Nanobody edits at the surface of a ribosomal subunit interface protein

The target is the ribosomal subunit interface protein of Candidatus Parcubacteria bacterium, or possibly one domain of it: MKIKFEKKYLNINPEQFMQREAGYAHIHSHHTNKYSFVRRMTRDHYPRFHVYVKSNDEMIEIDLHLDQKQTSYEGNHAHNAEYEGEQVEQEVARLKGLLNEIYKRQK

The starting nanobody, numbered sequentially like the target, is: EVQLVESGGGLVQTGGSLRLSCTASGSISSFFLMGWYRQVPGTQYELVAGITSSGSTTYEDSVKGRFTISRDNAKNTLYLQMNSLKPEDTGMYYCAGDMYDYVRFSWGQGTQVTVSS

Predicted structure:
């Protein structure tokens, strides 16, 4: 699921938000050479929430999915990823709640 | 531009109950997330309870088992049933919602809840 907003509406640093507010760890995948953010649901490595952040001069996009288990091919994470469902919806709700708290503080 | 209006706050003694209502000027079905936030004097706003369009709920740990969030789409109303109230529940309670596509937060003006010893 995607969370999209304009920087002029809600001015945040998305990396600081994911780490400091949302409790995500920053990771790097050597296979894709991409940086992302993860939050484990248990003490195990999986299942976990996985976030990619995109931003440009105007917009921030937080793209969230649930990794059920480690894939045998990391470049095709859609095989074992959930982009919809109750757990993803609850995590999007949690993240939007945190963003709403920040929004209210800025007003 | 959906307006949210809270009601049902007031003064209540410890162990008492209140039911907060939030009525929207437009359809609440247009919100992905609705929730109740509170600000205790000298603190930040915190999400007390939230409900998604699919009916999935979340609660702050300190209110679990005492508070119940619900929504009635036909009446265009969000509720918070607050039972077993404690002095630390004192604060300004706000109804808020967020849209499906782009983040656009709507907030009410708040209703005061005061819990006396």
């Amino acid at each position: 699921m995607k969370i999209k907003f304009e920087k002029k509406y809600l001015n945040i640093n998305p990396e600081q938000f994911m780490q400091r507010e949302a409790g995500y760890a920053h990771i790097h995948s050597h296979h894709t050479n991409k940086y992302s953010f993860v939050r484990r649901m248990t003490r195990d490595h999986y299942p976990r929430f996985h976030v990619y952040v995109k931003s440009n001069d105007e917009m921030i996009e937080i793209d969230l999915h649930l990794d059920q288990k480690q894939t045998s091919y990391e470049g095709n994470h859609a095989h074992n990823a959930e982009y919809e469902g109750e757990q993803v919806e609850q995590e999007v709700a949690r993240l939007k709640g945190l963003l709403n708290e920040i929004y209210k503080r800025q007003k | 531009e959906v307006q949210l209006v809270e009601s049902g706050g007031g003064l209540v003694q410890t162990g008492g109950s209140l039911r907060l209502s939030c009525t929207a000027s437009g359809s609440i079905s247009s919100f992905f997330l609705m929730g109740w936030y509170r600000q205790v004097p000298g603190t930040q706003y915190e999400l007390v309870a939230g409900i998604t369009s699919s009916g999935s709920t979340t609660y702050e740990d300190s209110v679990k088992g005492r508070f119940t969030i619900s929504r009635d789409n036909a009446k265009n109303t969000l509720y918070l049933q607050m039972n077993s109230l404690k002095p630390e529940d004192t604060g300004m309670y706000y109804c808020a919602g967020d849209m499906y596509d782009y983040v656009r937060f709507s907030w009410g003006q708040g209703t005061q809840v005061t819990v006396s010893s």

All structures and binding effects described here are computed, and none is measured.

The first candidate carries F105W in CDR3, and the modelled interface deteriorates sharply. In the starting design, F105 lies against the target's Y9, L99, N100 and Y103, and its backbone hydrogen-bonds to Y9. With tryptophan, no reliable binding pose emerges. The larger ring system may be too much for this site, and the starting design remains the baseline.

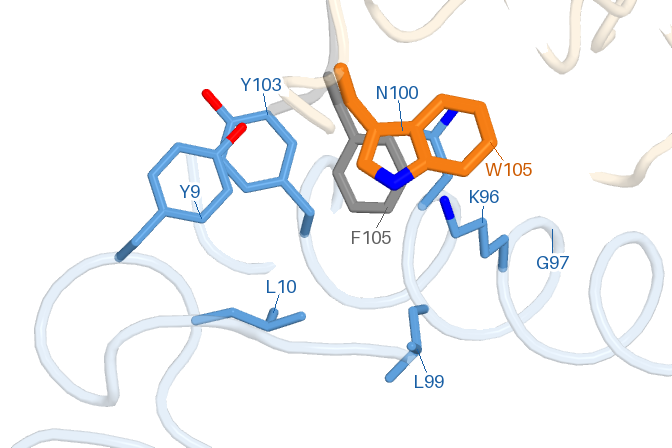
F105W is laid onto the earlier pose near target Y9, L99, N100 and Y103, with the old side chain gray, the new one orange and target residues blue. Dashes in these pictures mark polar contacts in a single prediction; a bond that most other predictions lack is treated as absent in the text.

With Y102I, also in CDR3, the modelled interface improves. The tyrosine rested on the target's K4 and M59. Isoleucine keeps the contact with M59, a natural partner for an aliphatic side chain, while in CDR2 the backbone of T57 gains a hydrogen bond to target Q90. The aromatic ring is evidently dispensable, and Y102I enters the baseline.

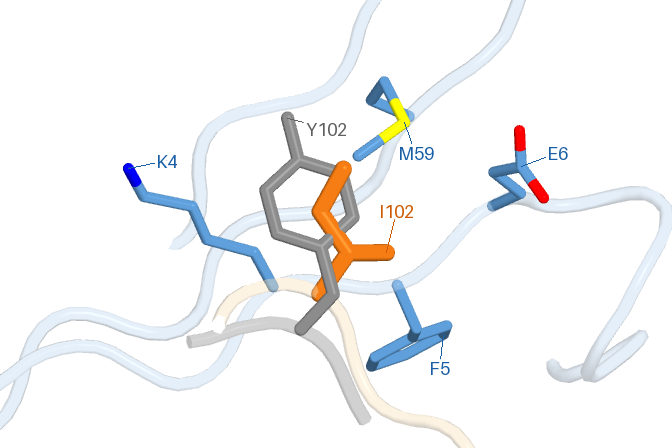
Y102I is shown with target K4, F5, E6 and M59.

The candidate I102R + V103F + R104P causes a large deterioration, leaving the model unable to place the nanobody with confidence. In the baseline, I102 touches target M59, V103 pairs its backbone with target K4, and R104 forms a salt bridge with target E6. Proline removes that charge and constrains the backbone, but the loss cannot be assigned to any one edit. All three are dropped.

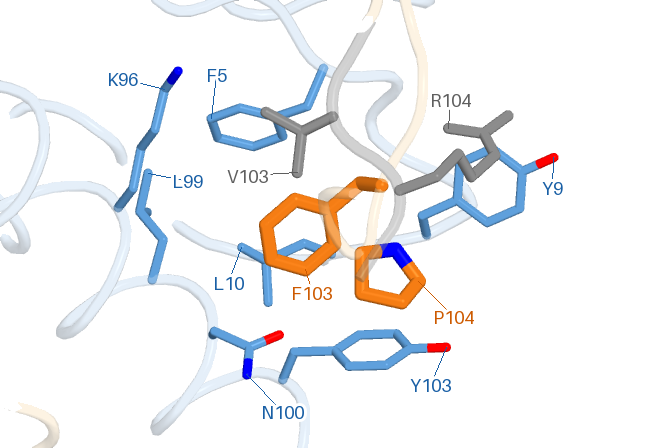
V103F and R104P are shown with target F5, Y9, L99 and Y103.

For F32W in CDR1, the modelled interface deteriorates severely. F32 sits against the target's M1, V92 and K96, a patch offering mostly aliphatic carbon to its ring. The tryptophan variant has no dependable pose. The old contacts do not explain why, and the result speaks only for this edit on this baseline, which keeps its phenylalanine.

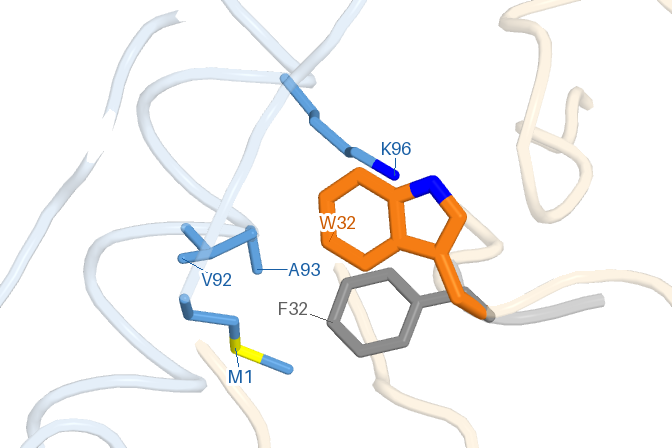
F32W is laid onto the earlier pose beside target M1, V92, A93 and K96.

F105L also brings a steep deterioration. Leucine is hydrophobic, but it lacks the flat ring that F105 sets against target L99, N100 and Y103, and no convincing pose is found. Taken with the tryptophan result, this suggests that the site selects for shape and size as well as hydrophobicity. F105 stays.

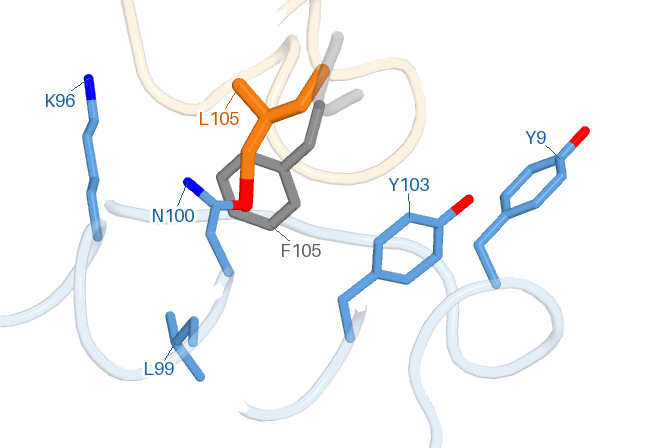
F105L is shown with target Y9, L99, N100 and Y103.

Lengthening a CDR3 acid by D98E makes the modelled interface deteriorate greatly. D98 both lies against target K96 and forms a salt bridge with it. Glutamate retains the salt bridge, but the nanobody shifts, and its F32 loses contact with target M1, V92 and K96. New contacts, from binder E1 to target Y103, binder Y37 to target A93 and binder Q44 to target R94, do not compensate. The extra methylene may hold the partners in a poorer alignment, and aspartate is retained.

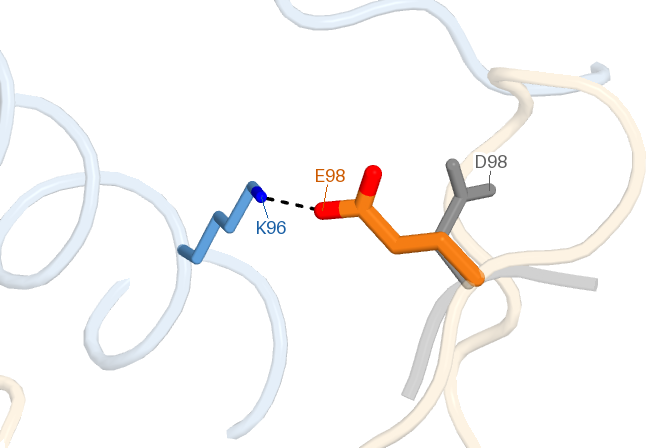
D98E is shown with target K96, the old binder being laid onto the new pose.

The modelled interface improves with A96T, at the base of CDR3. Alanine only grazed target N100, whereas threonine supplies a hydroxyl that hydrogen-bonds to it. Framework Y37 also gains a hydrogen bond to the backbone of target G97, although binder T58 loses contact with target A93. A small polar group seems to suit the neighbouring amide, and A96T is carried forward.

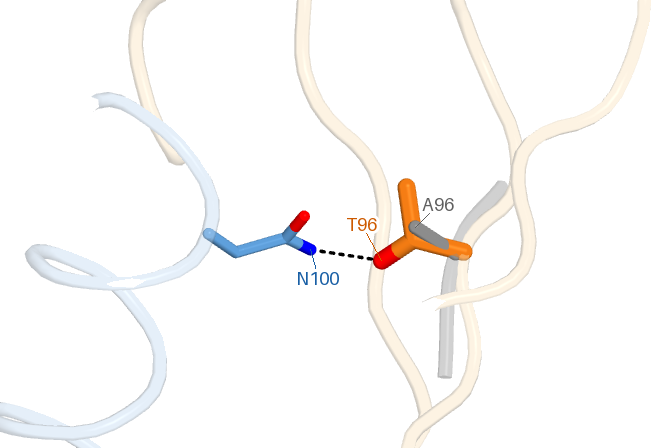
A96T is shown with target N100.

Under V103D, the modelled interface deteriorates drastically and the pose becomes uncertain. The binder's V103 lies against target F5 and hydrogen-bonds, backbone to backbone, with K4 in the same strand. Valine favors an extended backbone and offers a nonpolar surface. Aspartate does neither well, which may undermine the pairing, and the baseline is unchanged.

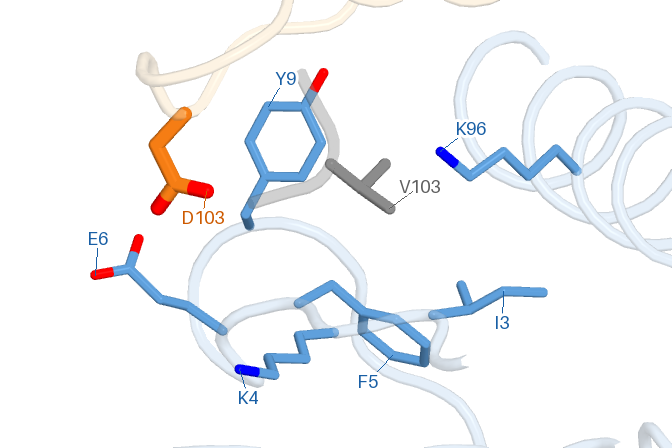
V103D is laid onto the earlier pose near target I3, K4, F5 and E6.

R104V, one position along, likewise produces a major deterioration. The binder's arginine forms a salt bridge with target E6 and lies along target Y9. Valine has neither the charge nor the reach for this role, a plausible reason why no trustworthy pose remains. The edit is discarded.

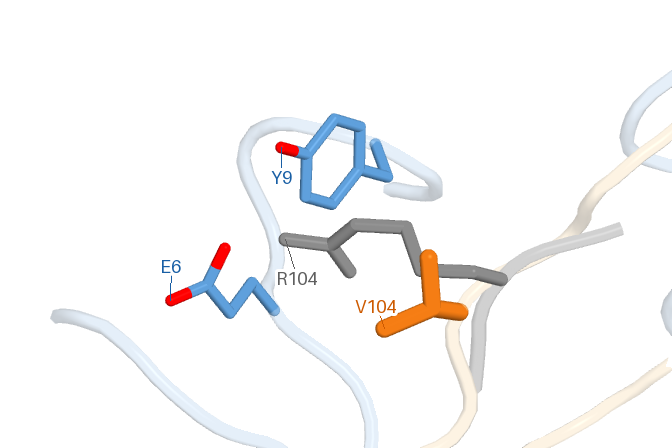
R104V is shown with target E6 and Y9.

In CDR2, S56I improves the modelled interface. Serine made a hydrogen bond to target Q90, and isoleucine exchanges it for packing against E86, E89 and Q90 on the target helix. Although these residues have polar tips, their methylene groups can support a hydrophobic neighbour. The broader contact probably outweighs the lost bond, and S56I joins the baseline.

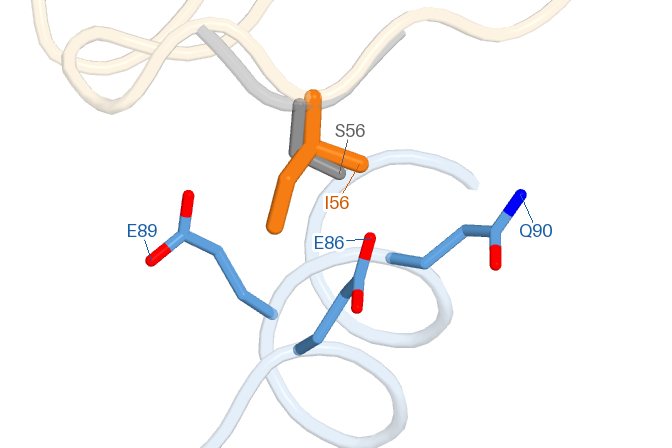
S56I is shown with target E86, E89 and Q90.

The adjacent edit T57I leaves the modelled interface essentially unchanged. Threonine only brushes target Q90 in this baseline, and isoleucine makes no consistent contact with the target. Added hydrophobic surface apparently achieves little without a partner within reach, so T57 is kept.

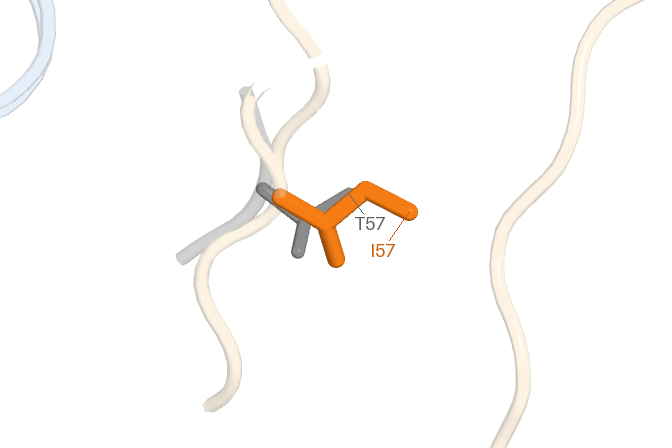
T57I is shown, with no target residue close enough to be drawn.

With F105Y, the modelled interface deteriorates. Tyrosine preserves the backbone hydrogen bond to target Y9 and the packing against target L99, N100 and Y103, and it adds a hydrogen bond to the backbone of target K96. The contacts alone therefore do not account for the decline. Burying the hydroxyl may cost more than its bond returns, consistent with a site closely fitted to phenylalanine, which is retained.

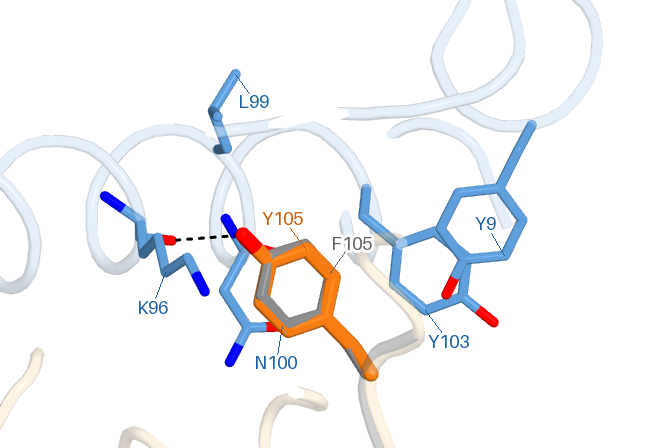
F105Y is shown with target Y9, K96, L99, N100 and Y103.

The combination F32W + T58N + M99G improves the modelled interface. W32 keeps the contacts that phenylalanine has in this baseline, with target M1, E89, V92 and K96, and extends to A93. Where T58 only rested against target Q90, N58 also hydrogen-bonds to its side chain and backbone. The binder's M99 had no stable contact, and glycine there just grazes target K96. Elsewhere, the backbone of binder T57 regains its hydrogen bond to target Q90, while binder T52 loses packing against target E89.

F32W alone was strongly unfavorable on an earlier baseline, so its effect appears to depend on context. Glycine might give the loops room for the larger ring, but A96T and S56I have also arrived since, and no variant separates these contributions. All three edits pass into the baseline together.

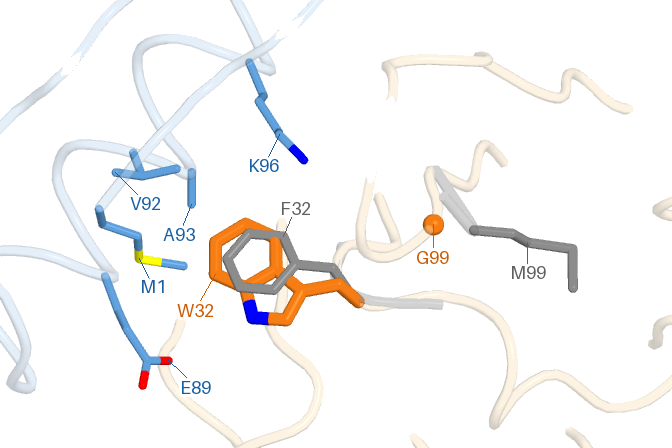
F32W and M99G are shown with target M1, E89, V92, A93 and K96.

V103Y makes the modelled interface deteriorate sharply, with no credible pose remaining. The valine it replaces still pairs with the backbone of target K4 and touches target F5. A bulky ring may not fit where the two backbones come so close, and valine stays.

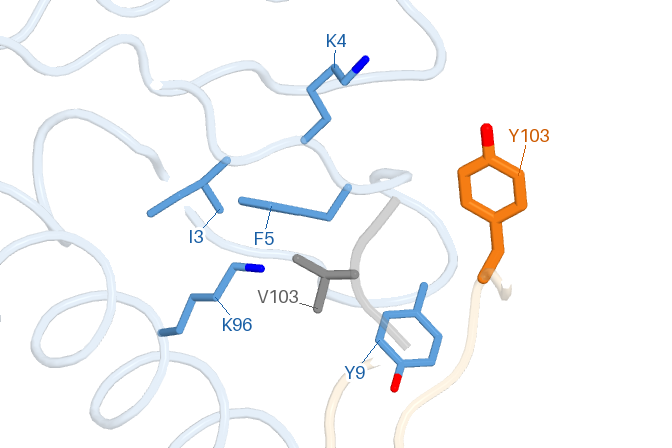
V103Y is laid onto the earlier pose near target I3, K4, F5 and Y9.

The deterioration is also large for V103F, which again yields no reliable pose. Phenylalanine lacks the hydroxyl of tyrosine, so polarity alone cannot explain the losses at this position. Aspartate, tyrosine and phenylalanine all give up the compact, beta-branched shape of valine, which may be what the pairing with target K4 requires. The baseline stands.

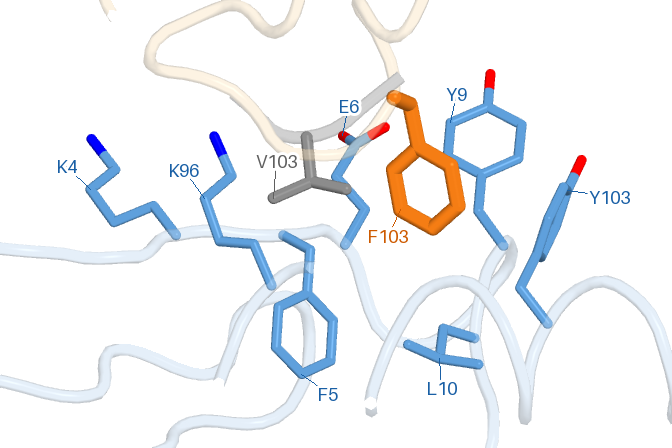
V103F is shown with target K4, F5, E6 and Y9.

For L33S + T96I + R104K, the modelled interface deteriorates. In CDR1, serine loses the packing of L33 against target A93 and K96. Isoleucine at binder position 96 only skims target N100, as threonine does in this baseline. Lysine at binder position 104 keeps the positive charge, yet loses the salt bridge to target E6 and scarcely reaches Y9.

The binder's D98, I102 and F105 gain packing against target K96, K4 and Y9, respectively. However, its Y37 loses contact with target N100, and the hydrogen bonds involving the backbones of binder T57 and target Q90 disappear. The changes at positions 33 and 104 are plausible causes, though neither is isolated, and none of the edits is kept.

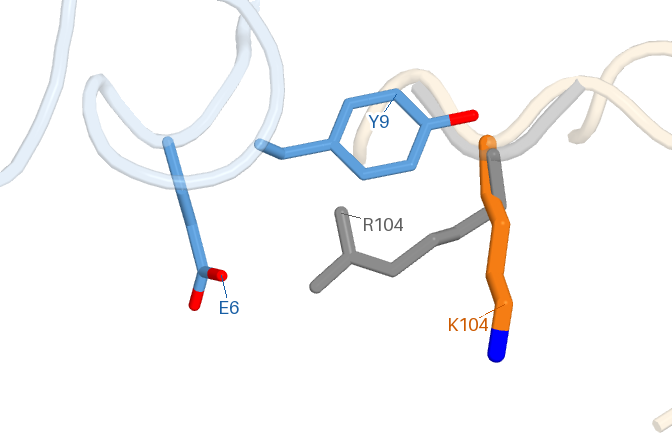
R104K is shown with target E6 and Y9.

I102L results in a severe deterioration of the modelled interface. Isoleucine lies against target M59, whereas its isomer leucine gives no dependable pose. Branching next to the backbone may help keep the loop extended, but tyrosine also supported a pose here, so such branching is not essential. The contacts leave the size of this loss unexplained, and I102 remains.

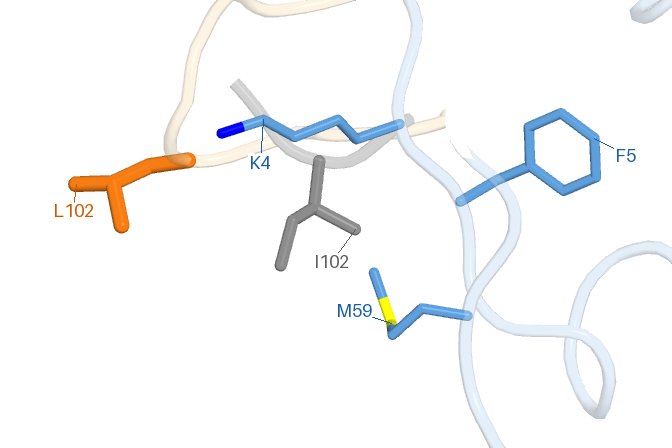
I102L is laid onto the earlier pose beside target K4, F5 and M59.

The best design overall carries F32W + S56I + T58N + A96T + M99G + Y102I. Its modelled interface is greatly improved over the start and is predicted with confidence. Its sequence is: EVQLVESGGGLVQTGGSLRLSCTASGSISSFWLMGWYRQVPGTQYELVAGITSSGITNYEDSVKGRFTISRDNAKNTLYLQMNSLKPEDTGMYYCTGDGYDIVRFSWGQGTQVTVSS

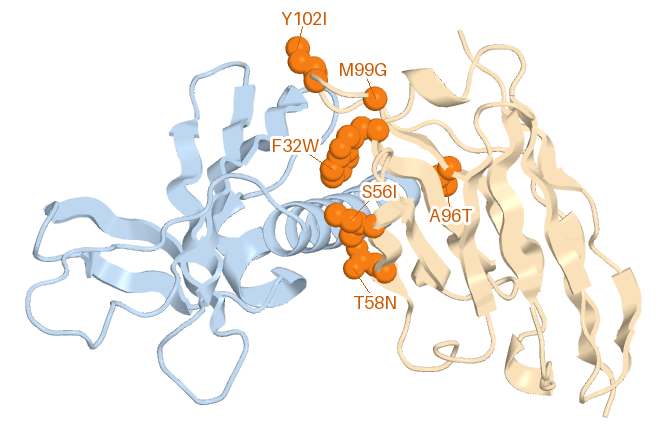
The final complex is shown with the target pale blue, the binder pale orange and the side chains that differ from the start as orange spheres.

For this target, the predictions favor a CDR3 that runs along the N-terminal strand and anchors against the helix. On the binder, that means isoleucine at 102 against target M59, valine at 103 pairing with the backbone of target K4, arginine at 104 reaching target E6, and phenylalanine at 105 among target L99, N100 and Y103. A short acid at binder position 98 suits target K96, binder D101 pairs with target K4, and threonine at binder position 96 is favored beside target N100.

Along the helix, the predictions favor hydrophobic side chains at binder positions 32, 33 and 56, with tryptophan at 32 supported only alongside the other retained edits. These are flanked by polar groups, with binder T52 and S54 bonding to target E89 and binder N58 to target Q90. Framework Y37, Q44, Y45 and W107 cover the target from G97 to R105. The changes to avoid are acidic or aromatic residues at binder position 103, loss of the arginine at 104, and even conservative replacements such as D98E, I102L and F105Y.